# A helical minibinder against a GIY-YIG nuclease family protein

A phenylalanine on a surface loop was the most distinctive residue of this site on a GIY-YIG nuclease family protein from Xanthocytophaga flavus. Beyond it lay tyrosine-bearing strands and helices that mixed charged side chains with isoleucines. The binder was an acidic, three-helix protein of 88 residues. All structures and binding outcomes here were computed, and none was measured.

Target: MYYYVYITTNPTKTTLYTGVTNDLARRMAEHRENRGNPGSFTGKYHCYKLLYYETFQNINDAISREKEIKLMKHDQKIALIQNQNPRMGFLWF

Starting binder: SLEEEAEELHDNFIEALDEFFLERGDDTEETREKYIDLRDAADDIFREMEDEVEESDEDSDEDEFLFFLSEAERFFREFLKELKEVLQ

The two are predicted to dock like this:
């Protein structure tokens, strides 16, 4: 089983969000469907786009990496993304 | 600030969830999946809170944000309680 640490953004690329999942395609599909989840307080669903991901076989490694990325400053996260995705294009999964 | 309070609430929940998962160590596919689902739900709630702060004018929406913050705290508390009951 694989785990993914990923970075998404809002459509205007002003805010970066980091997460971890065991099914990246499902997680991205949930964002695209623009549906409320049971925990949604606003009923609004922003369409977040995937910019970057890393793959792990060990969940503890994925969690540790997610925590590292969440502690990065915005410009550090941009540099991380641009190392593999220089044009900051939205990735399809 | 309200934004700082929301971030602290989210950080505290994630820290508690991580400590519970790592200390209890019932490392099955089911417990890993449940743990990730709970982290995803908490992250979604926090993203919604952060988006509300960014989209709204800060002076006119304080009461809505306080309500949203209290609902988020209730959800986080309920998630952690349910996890402790299931994974004892």
């Amino acid at each position: 089983m694989y785990y993914y640490v990923y970075i998404t953004t809002n459509p205007t690329k002003t805010t970066l969000y980091t997460g971890v999942t065991n099914d990246l395609a499902r997680r991205m599909a949930e964002h695209r469907e623009n549906r409320g989840n049971p925990g949604s307080f606003t009923g609004k669903y922003h369409c977040y786009k995937l910019l970057y991901y890393e793959t792990f076989q060990n969940i503890n490694d994925a969690i540790s990496r997610e925590k590292e990325i969440k502690l990065m400053k915005h410009d550090q996260k941009i540099a991380l993304i641009q190392n593999q995705n220089p044009r900051m294009g939205f990735l399809w999964f | 600030s309200l934004e700082e309070e929301a971030e602290e609430l989210h950080d505290n929940f994630i820290e508690a969830l991580d400590e519970f998962f790592l200390e209890r160590g019932d490392d099955t596919e089911e417990t890993r999946e449940k743990y990730i689902d709970l982290r995803d739900a908490a992250d979604d709630i926090f993203r919604e809170m952060e988006d509300e702060v960014e989209e709204s004018d800060e002076d006119s929406d304080e009461d809505e944000f306080l309500f949203f913050l209290s609902e988020a705290e209730r959800f986080f508390r309920e998630f952690l309680k349910e996890l402790k009951e299931v994974l004892q």

Each design was made from the running best and compared with it. Edits always refer to binder residues.

## The R27 and N60 surfaces

In D40->E/E71->A, binder D40 had formed a salt bridge with target R27, and E71 had lain against the loop phenylalanine, F41. The design was flagged as probably tighter than the starting binder and became the running best. A71 still touched F41. E40, longer by a methylene, bridged to target R26 and hydrogen-bonded to T21 and, through the backbone, R27, despite nearby E30. That reach plausibly helped, although the edits were not separated.

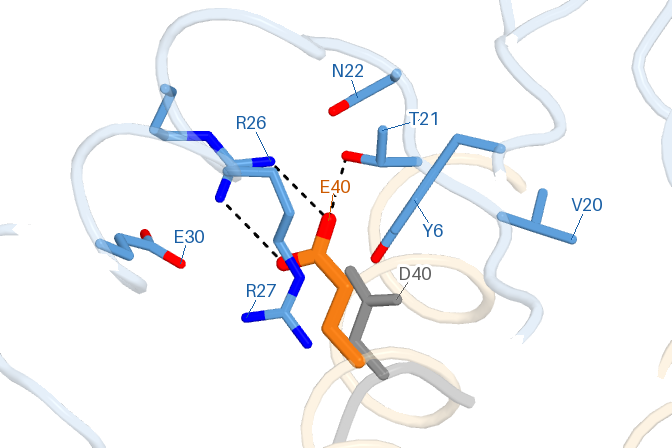
D40->E near target T21, R26, R27 and E30, with the old side chain gray, the new one orange and target residues blue. In every panel, a dashed line is a polar contact in that particular model; the text follows the consensus of the predictions, so the two can differ.

E29->Y/E40->M/E54->M replaced glutamates that respectively grazed target M1, bridged to R26 and hydrogen-bonded to T15. The substitutions were predicted to reduce affinity and were dropped. Y29 packed against M1 and M40 against T21 and R27, while M54 only brushed T14 and T15. The added packing apparently did not repay the lost polar bonds.

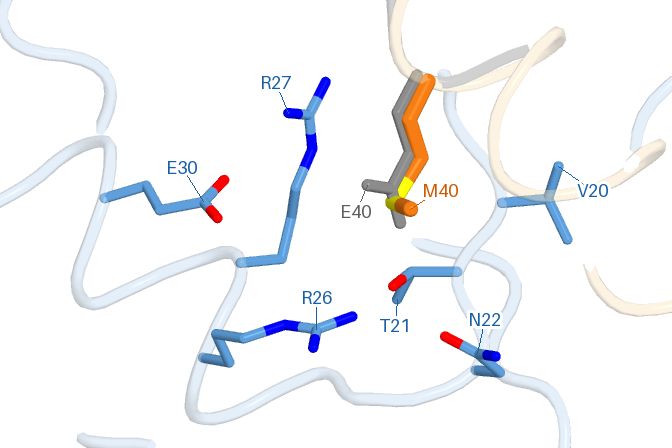
E40->M beside target T21, R26 and R27.

In L22->Y/E50->I, the leucine had hardly reached target N60, and the glutamate had rested on Y17. This variant was expected to bind more tightly, and both edits were kept. I50 made little contact, but Y22 hydrogen-bonded to N60 and packed against N60 and I63. A ring tipped with a hydroxyl may have suited this partly polar, partly greasy edge.

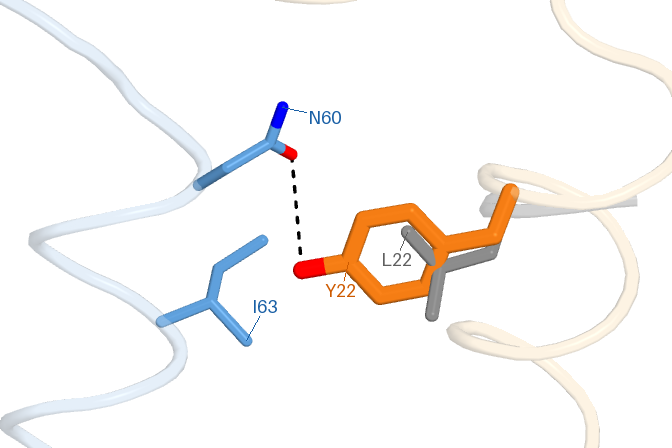
L22->Y beside target N60 and I63.

## K70 and the tyrosine patch

H10->D/R47->I/E48->D changed a histidine that skimmed target K70, an arginine lying on Y17 and Y48 close to R27, and a glutamate hydrogen-bonded to the loop at F41 and T42. The design was flagged as probably looser and set aside. I47 kept the tyrosine contacts, and D48 hydrogen-bonded to target S40. D10 bridged to K70, but binder D11 lost its own bridge there, so the new pairing may have been merely an exchange.

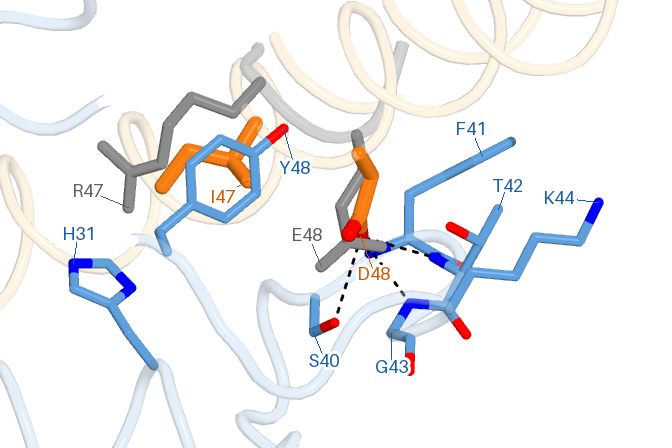
E48->D and R47->I among target S40, F41, T42 and Y48.

H10->D/R47->I altered the same residues facing target K70 and the tyrosines, leaving binder E48 on the loop. These substitutions lowered the predicted affinity and were not kept. D10 again took K70 from binder D11, and I47 again packed on Y17 and Y48. Shortening residue 48 was therefore not needed for the setback.

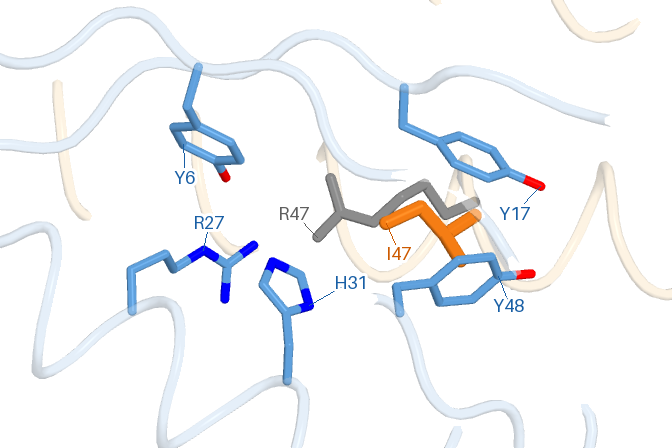
R47->I among target Y17, R27 and Y48.

R47->I/E48->D/L83->F combined the tyrosine-facing and loop-facing edits with one at a leucine that had no lasting target contact. The variant was expected to bind more tightly and became the running best. I47 covered Y17 and Y48 without placing a positive charge near target R27, a plausible benefit. D48 hydrogen-bonded to S40 and the F41 backbone, while F83 stayed off the interface. The comparison cast suspicion on D10, though an indirect contribution from F83 remained possible.

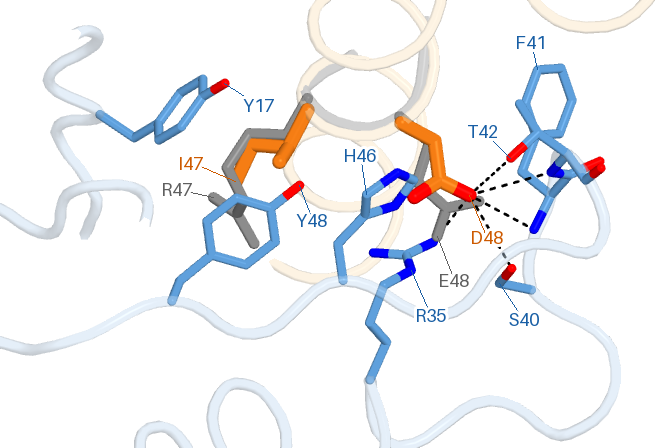
E48->D and R47->I near target Y17, S40, F41 and Y48.

H10->D/E64->L changed the histidine near target K70 and a glutamate with no regular partner on the target. The design was flagged as probably much looser and discarded. D10 bridged to K70, L64 stayed clear of the target, and binder F21 lost its packing on I59 and I63. Every design carrying D10 had fared worse, perhaps because another acid unsettled an already acidic helix, but the contacts did not explain the size of this drop.

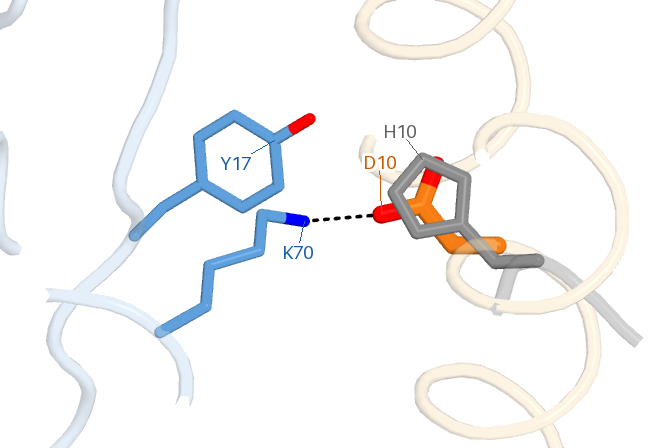
H10->D near target Y17 and K70.

## From the K44 rim to I59 and I63

In E52->F/E55->G, binder E52 had packed on target T42 and bridged to K44, and E55 had hydrogen-bonded to H46. The substitutions were predicted to leave affinity about unchanged and were not adopted. F52 rested on T42, and G55 scarcely reached K44. The lost polar bonds seemed dispensable, as exposed ones often are when water competes for them.

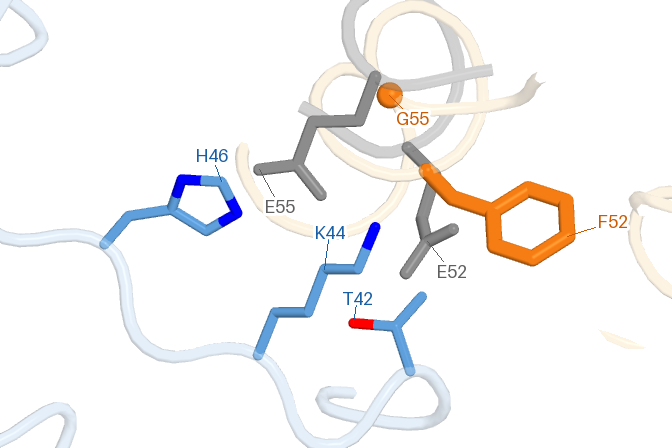
E52->F and E55->G beside target T42, K44 and H46.

F21->A/R39->E/E52->I replaced a ring packed on target I59 and I63, an arginine lying on V20 and paired with E66, and the glutamate paired with K44. The variant was expected to bind far less tightly and was dropped. No reliable binding arrangement emerged, so new contacts could not be assigned. Stripping the isoleucines of cover and setting an acid opposite E66 were both plausible causes.

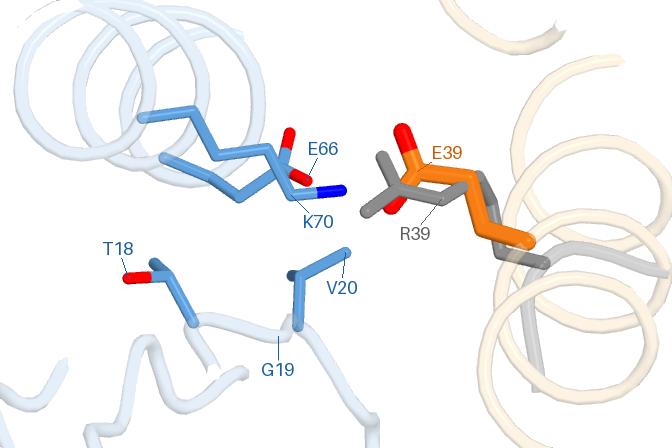
R39->E near target V20, E66 and K70.

D27->L/E40->L replaced a loop aspartate that grazed target N60 and the glutamate bonded to T21 and R26. The design was flagged as probably far looser and set aside. L27 made no lasting contact. L40 packed on target T21 and R27 but, like methionine, could offer neither a charge nor a side-chain hydrogen bond, which likely contributed.

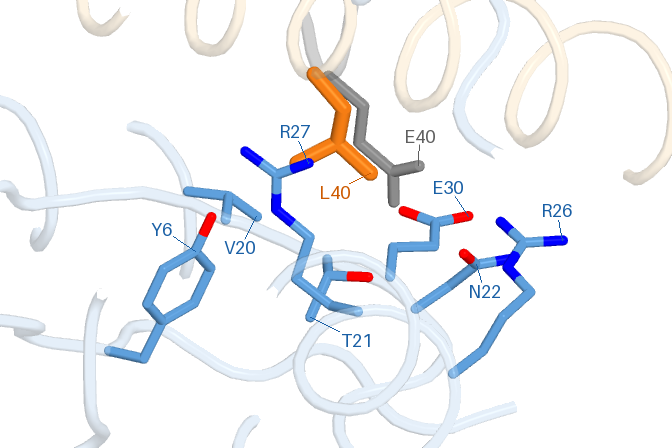
E40->L beside target T21, R26 and R27.

E40->D/E52->Q shortened the acid paired with target R26 and neutralized the one paired with K44. The substitutions sharply reduced predicted affinity and were not kept. D40 returned to R27, giving up T21 and R26, while Q52 hardly touched T42. Since the K44 bridge had seemed expendable, lost reach at position 40 was the likelier cause, although lost packing at 52 may have added to it.

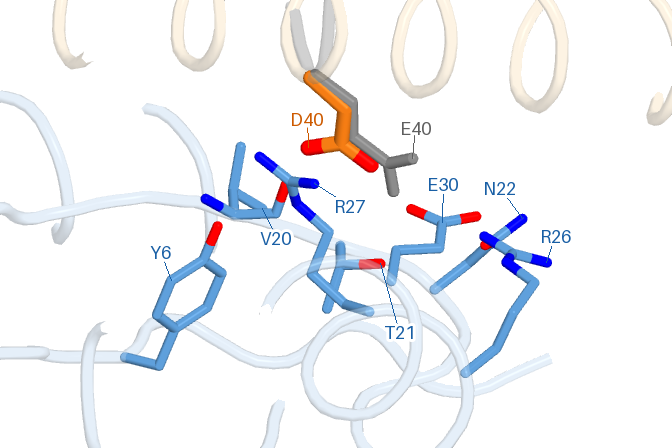
E40->D beside target T21, R26 and R27.

F21->I/R39->F/D44->Q changed the ring on target I59 and I63 and the residues bridging to E66 and R27. This variant was expected to bind much more weakly and was discarded. Again, the complex could not be modelled with confidence. Removing charge partners and an aromatic contact together may have left too little to orient the binder, but no single edit could be blamed.

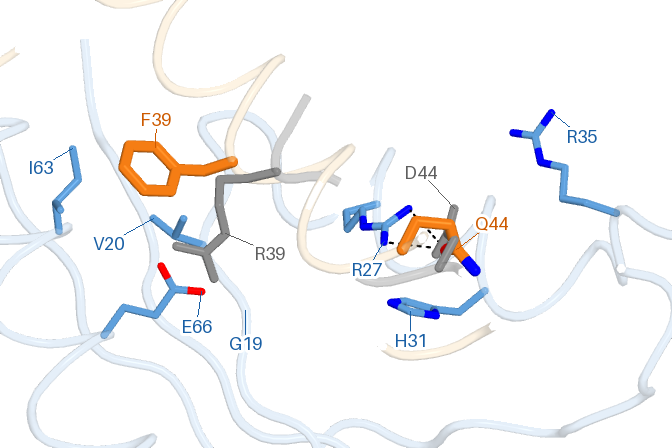
R39->F and D44->Q near target V20, R27 and E66.

In F21->E/I45->L, the phenylalanine had covered target I59 and I63, and the isoleucine had touched F41. The design was flagged as probably much looser and dropped. L45 still met F41, though binder D48 lost its hold on that residue. E21 only skimmed I59, N60 and I63. A carboxylate is a poor partner for isoleucines, and the decline of every design lacking F21 suggested that its large nonpolar face mattered.

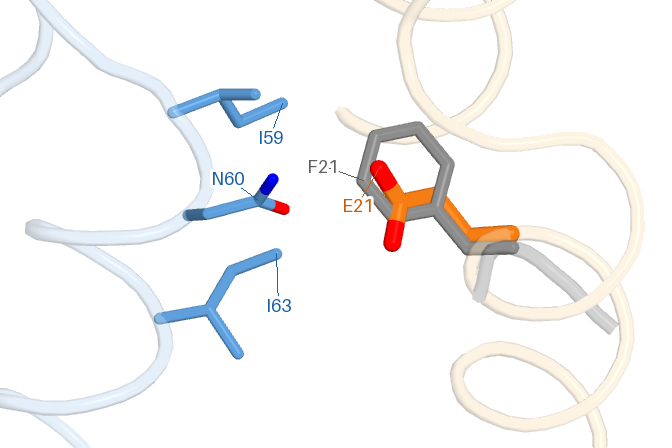
F21->E beside target I59, N60 and I63.

## The F41 loop and the central strands

E52->F/F75->L replaced the glutamate on target T42 and K44 and a phenylalanine resting on F41. The substitutions were neutral with respect to predicted affinity, and the running best stood. F52 packed against T42 and K44, and L75 maintained contact with F41. Nonpolar contact seemed sufficient at both positions.

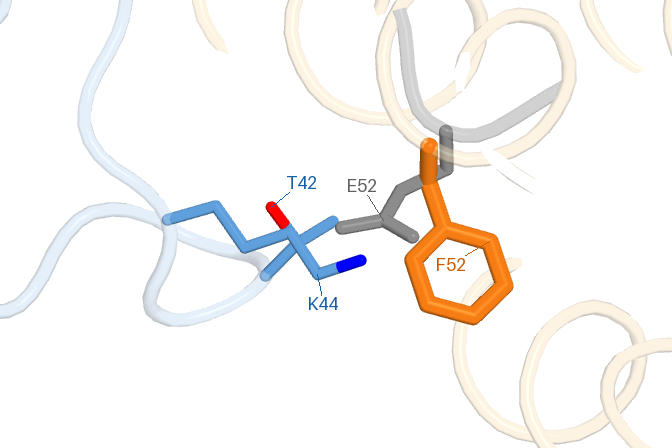
E52->F beside target T42 and K44.

In E54->D/F68->L, the glutamate had hydrogen-bonded to target T15, and the ring had lain on F41 and T42. The variant was expected to bind about as well as the running best and was not adopted. D54 fell almost out of reach of T15, while L68 kept both loop contacts. Neither that hydrogen bond nor an aromatic ring at 68 appeared essential.

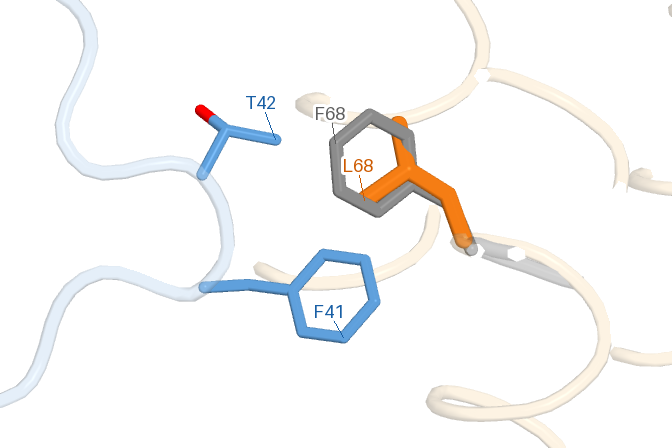
F68->L beside target F41 and T42.

D43->E/E52->I changed an aspartate that only brushed target T18, G19 and R27, along with the glutamate paired with K44. The design was flagged as probably tighter, and both edits were carried forward. E43 hydrogen-bonded to Y6 and H31, packed on them and on Y17, and bridged to R27. I52 rested on T42, and binder H10 gained a hydrogen bond to Y17. The longer acid's reach was the likeliest explanation, though it was not tested alone.

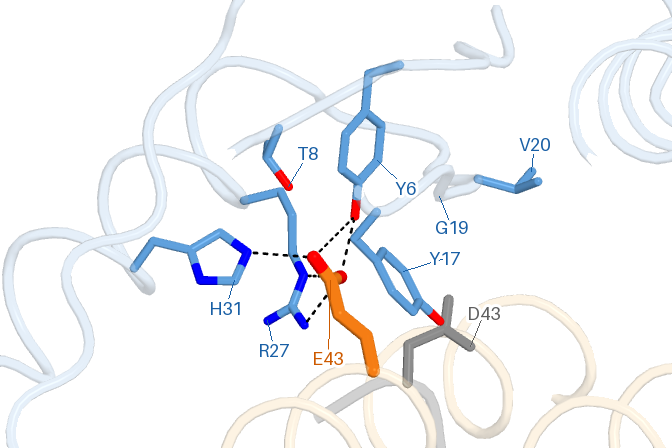
D43->E among target Y6, Y17, R27 and H31.

H10->R/E40->S replaced the histidine now bonded to target Y17 and the glutamate bonded to T21 and R26. The substitutions greatly reduced predicted affinity and were discarded. The binder shifted on the target, R10 sat near the like-charged K70, and binder D11 lost its bridge to that lysine. S40 retained only the backbone hydrogen bond to R27. Repulsion and the missing long acid could both have contributed.

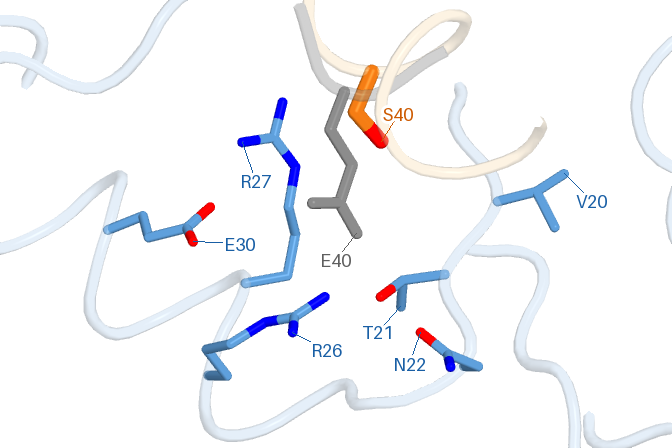
E40->S beside target T21, R26 and R27.

In D18->T/D48->E, binder D18 had bridged to target K67 while lying near E66, and D48 had packed on F41 and T42. The variant was expected to bind about equally well, so the running best stayed. T18 grazed I63 and K67, perhaps shedding an attraction and a repulsion together. E48 hydrogen-bonded to the backbone of F41 and T42, suggesting that the loop accepted either acid.

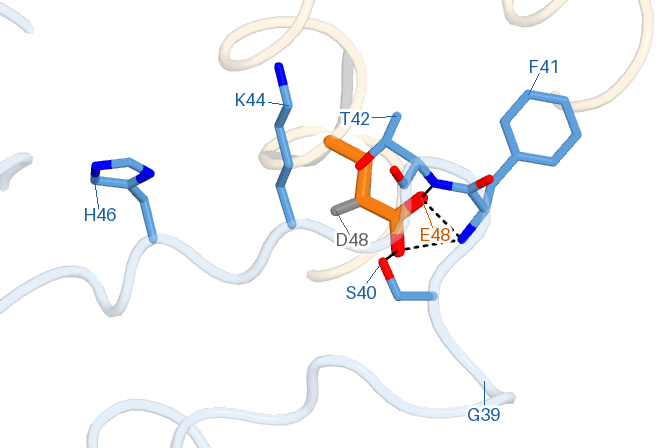
D48->E beside target S40, F41 and T42.

## What the target asked of a binder

The overall best design carried L22->Y/D40->E/D43->E/R47->I/E48->D/E50->I/E52->I/E71->A/L83->F. It was predicted to bind far better than the starting binder, with a confidently modelled interface.

Final binder: SLEEEAEELHDNFIEALDEFFYERGDDTEETREKYIDLREAAEDIFIDMIDIVEESDEDSDEDEFLFFLSAAERFFREFLKEFKEVLQ

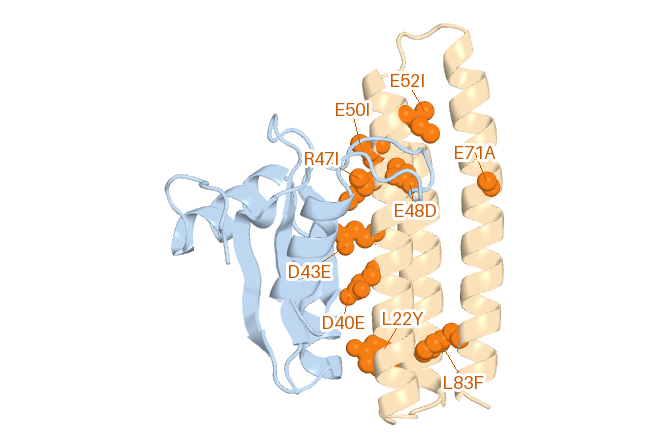
The whole final complex, with the target pale blue, the binder pale orange and side chains that differ from the start as orange spheres.

Because edits came in groups, each preference remained an inference. The predictions favored long acids at the center: binder E40 reaching target T21 and R26, and E43 reaching Y6, H31 and R27. Binder D44 also paired with R27, and R39 answered target E66. On the nonpolar side, they favored binder F21 over target I59 and I63, with Y22 alongside, and an uncharged I47 near target Y48. Binder I36, never edited, packed across target Y3, V20 and I59.

The F41 loop was more forgiving. The predictions tolerated leucine or phenylalanine at binder positions 68 and 75, either acid at 48, and phenylalanine or isoleucine at 52. They disfavored designs that shortened or neutralized E40, replaced F21 or R39, or exchanged H10 for aspartate or arginine, even when the edit made a new salt bridge.